# Fitting a minibinder to a VapC toxin

An arginine on a loop of the target offered a positive charge at one edge of a binding site otherwise built mostly from helices, where hydrophobic side chains lay among lysines. The target was a VapC family toxin from a type II toxin-antitoxin system of Oligoflexus sp., and the binder was a helical protein of 73 residues. All structures and binding outcomes here came from computation, not measurement.

Target sequence: MAYLVDSCILSGLFKRGESGRTCQQWLKEHPDIFTSVVVLYEIESGLRRAGMMNALAALDKFIKIAPLRVLDVTREIASIAAAKRSETLQKGITLHAQDLLIGATAAHHSLKIVTDNVKDFNYWGEVVNPYSHV

Starting binder: SLPARKAHARREIKRLGKERPDVRRKLKAVQKKMAAAGKIDPNDDAYEVALEGMVEYSTAMMPRHQAIVDLPN

Co-folded model of the target and the binder:
């Protein structure tokens, strides 16, 4: 099974405590991990807004070490996201554009989404929440 | 294929073995900087956490790649 991790999971790289332990354990147990350029955009924009340029450099280093496979948003993925937006709007549900693009990336590549924000992604199917205990 | 998996694993051992000493150097440097500062800079703290995680990851993964290299033909 192949996985796509969202921003809340990858932000664990910079956190102590359970968030950091969960992120590190997940990455060791699933070495073939994907993410989206949109996820990296979200993390980088937040780090830049906070002036945390050392943390940004660490993110770049980690991508190479893991390695983390970063997927682009293609024309086809954009179309998948647009179709999902239309579908969810008909149900009275407004999703952020970033979440639609991340979900569409996972759908296009047949990846299971890994997130703590289940309600933002469960319109694509079953998601994995590493923070959900057995 | 097994030859391809072994070749990949050998490259990963070499790559991680090169990267880990560099990460350790950066970790020691930021720890020294933080100790000298006497207060926590969130940028340095996040950097240190990430570097520690990278050391742990590479240390955990290198034996797994070695196990693939050691598989019988």
């Amino acid at each position: 099974m192949a996985y796509l991790v969202d921003s809340c999971i990858l932000s664990g790289l910079f956190k102590r405590g359970e968030s950091g332990r969960t992120c590190q354990q997940w990455l060791k147990e699933h070495p073939d991990i994907f993410t989206s350029v949109v996820v990296l955009y979200e993390i980088e924009s937040g780090l830049r807004r906070a002036g945390m340029m050392n943390a940004l450099a660490a993110l770049d280093k980690f991508i190479k070490i893991a390695p983390l496979r970063v997927l682009d948003v293609t024309r086809e993925i954009a179309s998948i996201a647009a179709a999902k937006r239309s579908e969810t709007l008909q149900k009275g549900i407004t999703l952020h554009a970033q979440d639609l693009l991340i979900g569409a990336t996972a759908a296009h590549h047949s990846l299971k989404i890994v997130t703590d924000n289940v309600k933002d992604f469960n319109y694509w199917g079953e998601v994995v929440n590493p923070y959900s205990h057995v | 294929s097994l030859p391809a998996r072994k070749a990949h694993a050998r490259r990963e051992i070499k790559r991680l073995g090169k990267e880990r000493p560099d990460v350790r150097r950066k970790l020691k440097a930021v720890q020294k900087k933080m100790a000298a500062a006497g207060k926590i800079d969130p940028n340095d703290d996040a950097y240190e956490v990430a570097l520690e995680g990278m050391v742990e990851y590479s240390t955990a993964m290198m034996p797994r790649h070695q196990a693939i290299v050691d598989l019988p033909n």

The binder's first helix lay against target Lys61 and Ile65. Its second ran from target Asn54, past Phe14 and Arg16, to Lys28 and Pro31. Each variant was made from the best design so far and compared with it. Edits always refer to binder residues.

## 1. Glu12Tyr/Glu19Tyr

Glu12Tyr/Glu19Tyr, in the first helix, sharply decreased predicted affinity. Glu12 had only grazed target Pro67, whereas Tyr12 reached Ile65, Ala66 and Pro67. Tyr19 lay against target Lys64 and Ile65 but gave up the glutamate's salt bridge to Lys61. Added aromatic contact may have been poor compensation for that charge pair, though neither edit was tested alone.

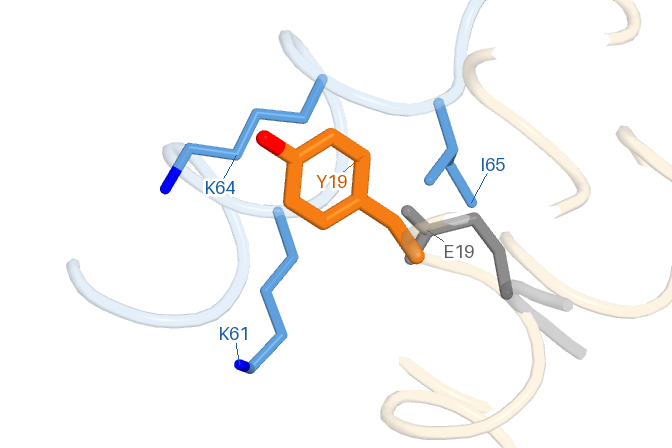
Glu19Tyr beside target Lys61, Lys64 and Ile65, with the old side chain gray, the new one orange and target residues blue. Throughout, dashed lines are the polar contacts of just the one model drawn; the text follows the consensus of the predictions, so the two can differ.

## 2. Tyr47Gln/Tyr57Met

With Tyr47Gln/Tyr57Met, in the second helix, predicted affinity was essentially unchanged. Gln47 still touched target Asn54 but no longer Ala58. Tyr57 had contacted target Lys28, Ile65 and Ala66, hydrogen bonding to the Ala66 backbone; Met57 settled against Phe62 and Ala66. A flexible hydrophobic chain could apparently stand in for the ring. The starting design was retained.

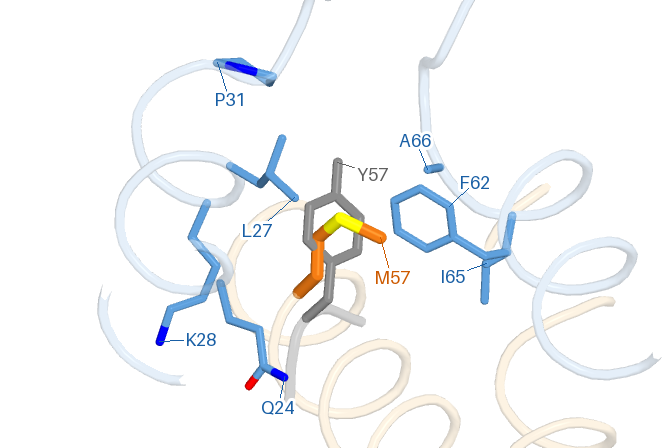
Tyr57Met among target residues including Lys28, Phe62, Ile65 and Ala66.

## 3. Arg15Tyr/Glu48Asp/Arg64Gln

The variant Arg15Tyr/Glu48Asp/Arg64Gln was predicted to bind far worse, and could not be placed reliably on the target. Binder Arg15 had hydrogen bonded to the backbone of target Lys64 and Ile65, and binder Arg64 to that of Lys28. Glu48 had formed a salt bridge with target Arg16. Each replacement changed the reach or charge of a polar contact, so any of them could have contributed.

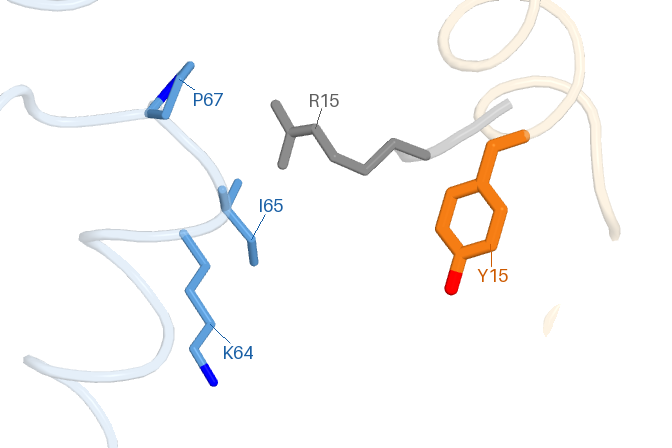
Arg15Tyr laid onto the earlier design's pose, near target Lys64, Ile65 and Pro67.

## 4. Gly53Ala

Gly53Ala caused a large decrease in predicted affinity and left the binder's position uncertain. Gly53, in the second helix, had made only glancing contact with target Gln24. Alanine adds just a methyl group and usually suits a helix, so the contacts did not explain this result.

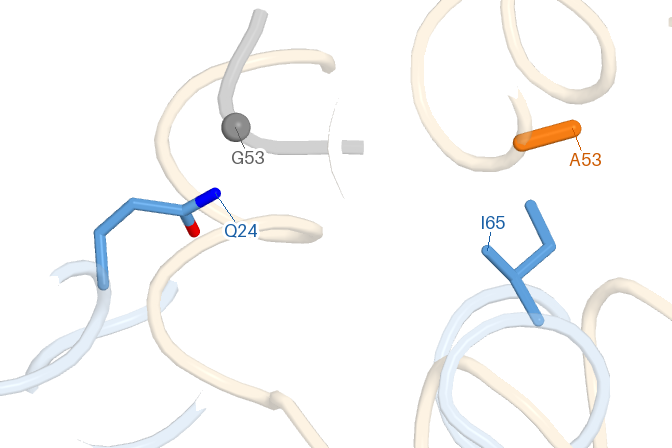
Gly53Ala laid onto the earlier design's pose, near target Gln24 and Ile65.

## 5. Asp45Trp

Predicted affinity fell steeply with Asp45Trp, and no dependable model of the complex emerged. Asp45 had formed a salt bridge with Arg16 on the target's loop. Tryptophan removed the negative charge and added a bulky ring, which suggested that this spot favored a small acidic partner for the arginine.

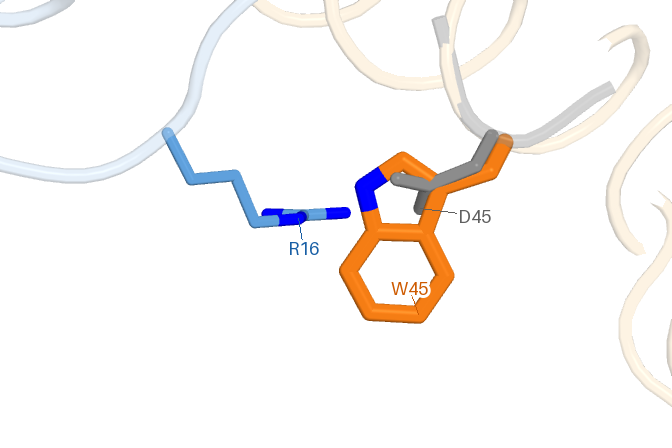
Asp45Trp beside target Arg16.

## 6. Ala50Glu/Tyr57Arg

Ala50Glu/Tyr57Arg was predicted to bind much worse, with no clear placement on the target. Ala50 had rested on target Phe14, its backbone hydrogen bonded to that of Leu13, while Tyr57 had covered Ile65 and Ala66. Both edits brought charge to largely hydrophobic surfaces, where shedding water is costly. Either could have been responsible.

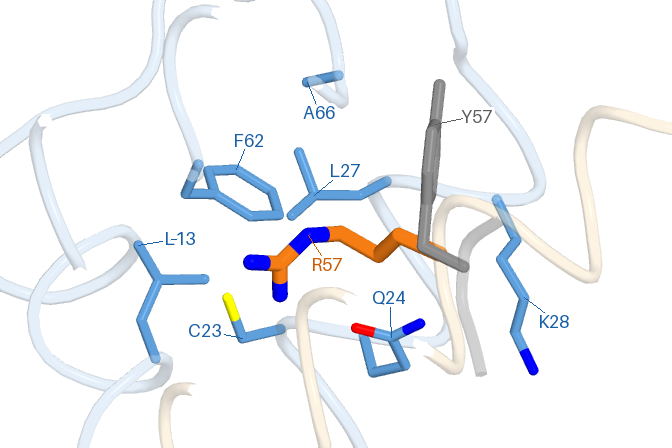
Tyr57Arg laid onto the earlier design's pose, near target Leu27, Lys28, Phe62 and Ala66.

## 7. Val23Leu/Val49Tyr

Val23Leu/Val49Tyr increased predicted affinity. Val23 had touched target Lys61, and the longer leucine reached Ile65 too. Tyr49 kept the valine's contacts with target Phe14, Lys15 and Arg16, extended to Leu13 and Gln24, and hydrogen bonded to the Lys15 backbone. Both side chains covered more surface without sacrificing a charge pair, a plausible source of their joint gain. This became the best design so far.

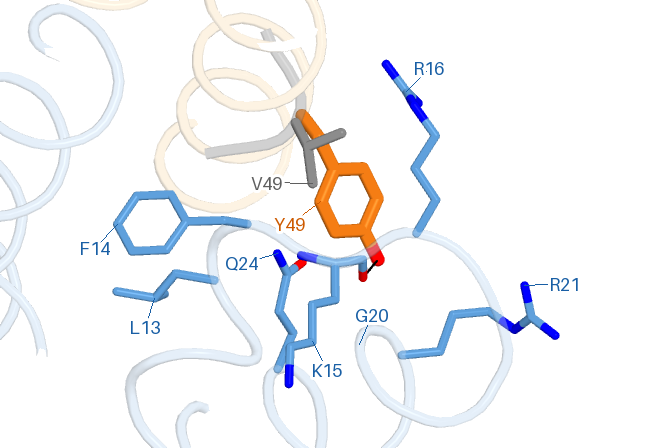
Val49Tyr among target residues including Leu13, Phe14, Lys15, Arg16 and Gln24.

## 8. Tyr49Glu

With Tyr49Glu, predicted affinity decreased drastically and the binding arrangement became unreliable. Tyr49 had spread across the target from Leu13 to Arg16. Although target Lys15 and Arg16 might seem to invite an acid, both valine and tyrosine had also lain against Phe14, so the position probably needed nonpolar surface more than opposite charge.

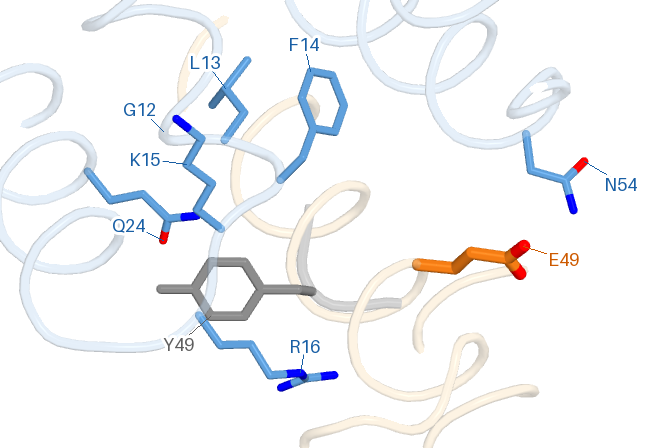
Tyr49Glu laid onto the earlier design's pose, near target Leu13, Phe14, Lys15 and Arg16.

## 9. Asn43Asp

The Asn43Asp variant was predicted to bind better and was carried forward. Like the asparagine, Asp43 touched target Met52 and Asn54 and hydrogen bonded to the backbone of Met53, Asn54 and Ala55. Those last residues begin a helix, where free backbone NH groups favor a negative charge, so aspartate may have capped it more effectively. Binder Tyr49 also moved its hydrogen bond from the backbone of target Lys15 to that of Arg21.

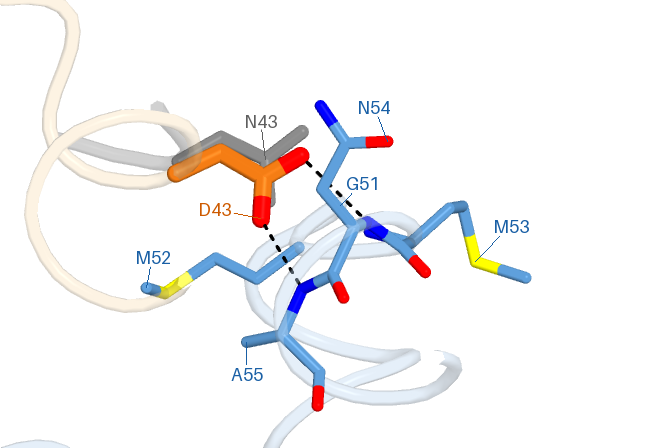
Asn43Asp beside target Met52, Met53, Asn54 and Ala55.

## 10. Thr59Gly

Thr59Gly decreased predicted affinity and was not kept. Neither residue made lasting contact with the target, so any effect was probably indirect. Glycine tends to loosen a helix, and nearby binder Tyr57 lost its contacts with target Leu27 and Ile65.

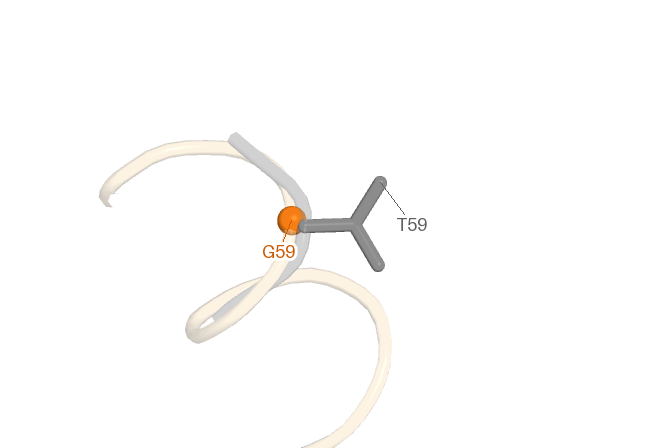
Thr59Gly, with no target residue close enough to be drawn.

## 11. Pro21Lys/Pro42Glu/Gly53Phe

Predicted affinity increased with Pro21Lys/Pro42Glu/Gly53Phe, which became the best design so far. Position 21 stayed clear of the target, and position 42 still only brushed Met52. Phe53, however, nestled among target Leu13, Gln24, Leu27, Lys28 and Phe62, filling a largely hydrophobic space that glycine had left open.

The ring was the likeliest contributor, although replacing the prolines may also have steadied the helices. Alanine's earlier result at position 53 had been no guide to a larger side chain in this changed background.

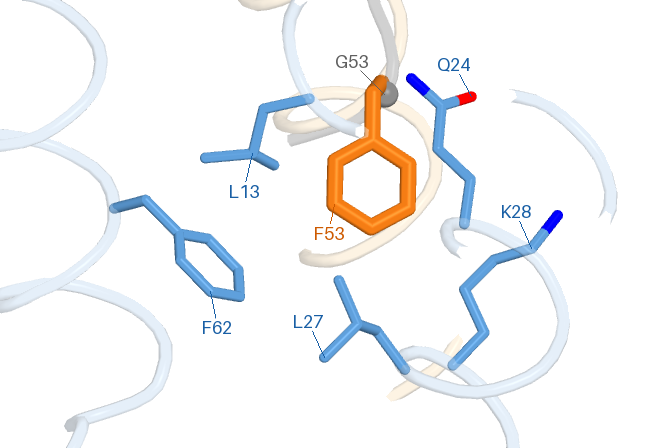
Gly53Phe among target Leu13, Gln24, Leu27, Lys28 and Phe62.

## 12. Asp44Gly/Glu56Gln

Asp44Gly/Glu56Gln made no appreciable difference to predicted affinity and was set aside. Gly44 lost the aspartate's hydrogen bond to target Asn54, but binder Asp43 picked one up. Gln56 replaced a salt bridge to target Lys28 with a hydrogen bond. These substitute interactions may have covered the losses.

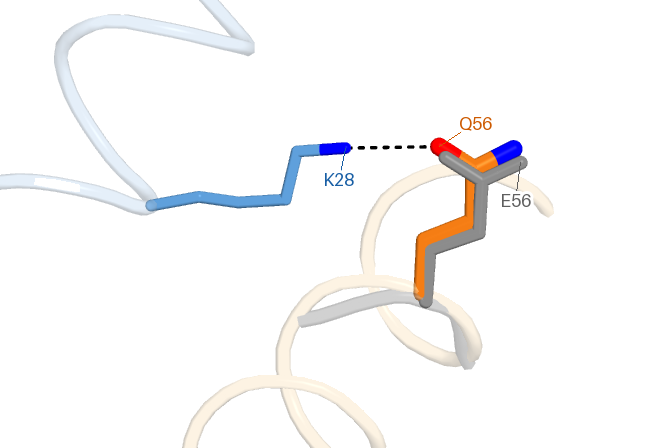
Glu56Gln beside target Lys28.

## 13. Tyr47Phe

The Tyr47Phe variant was predicted to bind about as well as the best design so far. Phenylalanine met target Asn54 and Ala58 just as tyrosine had, suggesting that the hydroxyl contributed little. Tyr47 stayed.

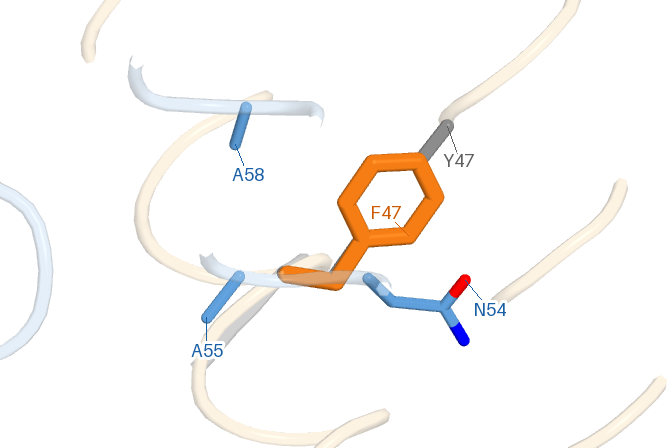
Tyr47Phe beside target Asn54, Ala55 and Ala58.

## 14. Glu42Tyr/Asp43Ser/Phe53Gln

A large drop in predicted affinity followed Glu42Tyr/Asp43Ser/Phe53Gln. Tyr42, like the glutamate, scarcely reached target Met52. Ser43 kept the hydrogen bond to the backbone of target Asn54 but lost those to Met53 and Ala55. Gln53 touched only target Gln24, leaving Leu13, Leu27 and Phe62. The weaker helix cap and the vacated hydrophobic space were both plausible causes.

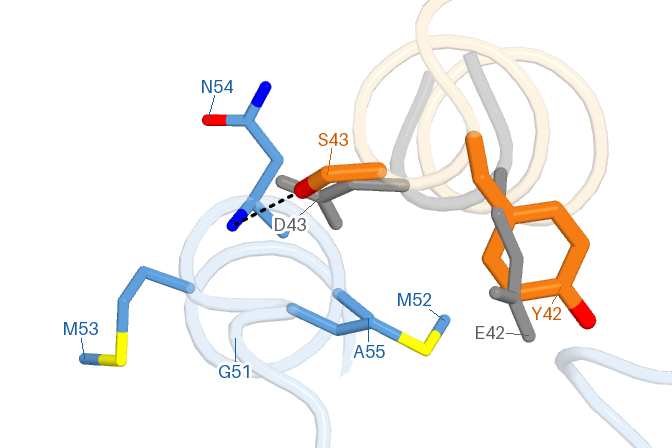
Asp43Ser and Glu42Tyr near target Met52, Met53, Asn54 and Ala55.

## 15. Met54Gln

Met54Gln left predicted affinity about level and was not adopted. Met54 had lain against target Ala58, Lys61, Phe62 and Ile65. Glutamine, similar in length, stayed against Lys61 and Phe62 and hydrogen bonded to the backbone of Ala58 and Phe62. Finding partners for its amide may have offset the lost hydrophobic contact.

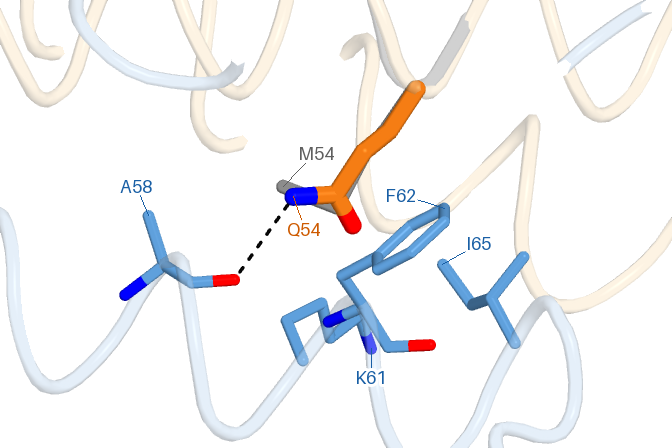
Met54Gln among target Ala58, Lys61, Phe62 and Ile65.

## 16. Leu23Tyr/Ala50Gly

Leu23Tyr/Ala50Gly was predicted to bind far worse. Tyr23 touched target Lys61 and Ile65, as leucine had, but binder Glu19 and Asp22 lost their salt bridges to Lys61. Gly50 gave up the alanine's snug fit against target Leu13 and Phe14. The larger ring may have disturbed the charge pairs, or the missing methyl may have loosened the second helix.

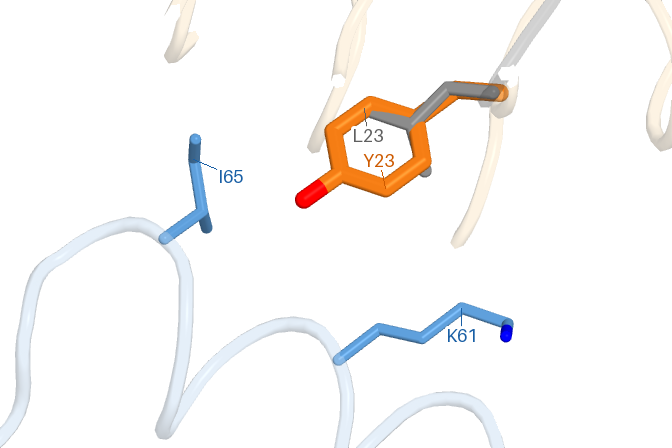
Leu23Tyr beside target Lys61 and Ile65.

## 17. Tyr49Val/Met54Gln

Predicted affinity held steady with Tyr49Val/Met54Gln, and the edits were not kept. Val49 retained target Phe14, Lys15 and Arg16 but lost Leu13, Gln24 and the hydrogen bond to Lys15. Binder Ala50 regained its backbone hydrogen bond with target Leu13, and Gln54 behaved as it had alone. Since Met54Gln by itself had been neutral, tyrosine at position 49 appeared dispensable in this background.

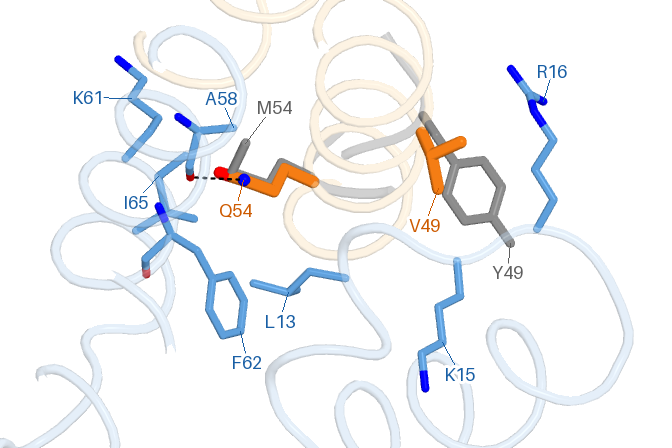
Tyr49Val and Met54Gln near target Leu13, Lys15, Arg16, Ala58, Lys61, Phe62 and Ile65.

## The final design

The best design overall was variant 11, carrying Pro21Lys/Val23Leu/Pro42Glu/Asn43Asp/Val49Tyr/Gly53Phe. It was predicted to bind far better than the starting design, with a confidently modelled interface.

Final binder: SLPARKAHARREIKRLGKERKDLRRKLKAVQKKMAAAGKIDEDDDAYEYALEFMVEYSTAMMPRHQAIVDLPN

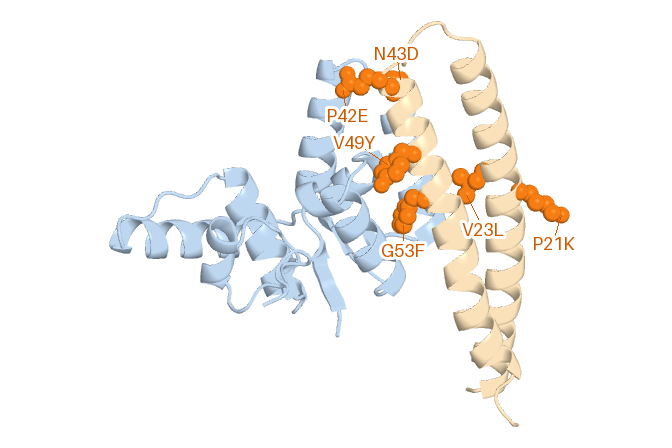
The final complex, with the target pale blue, the binder pale orange and side chains that differ from the start as orange spheres.

## What this target wants from a binder

The predictions favored a hydrophobic center on the binder's second helix: phenylalanine at 53 against target Leu13, Leu27 and Phe62, alanine at 50 against Phe14, and tyrosine or valine at 49. Tyrosine or methionine served at 57, methionine or glutamine at 54, and position 47 was permissive. On the first helix, leucine at 23 fitted against target Lys61 and Ile65.

Around that center, they favored aspartate at binder position 43 to cap the target helix beginning at Met53, and aspartate at 45 to pair with Arg16. The best design also kept Glu48 for target Arg16, Glu19 and Asp22 for Lys61, and Arg15 for the backbone of Lys64 and Ile65, though none was tested alone.

The single edits to avoid, by these predictions, were tryptophan at binder position 45, glutamate at 49, alanine at 53 and glycine at 59. Combined edits also cautioned against charge at 50 or 57, trimming Ala50, Asp43 or Phe53, and bulky rings that cost the salt bridges to target Lys61.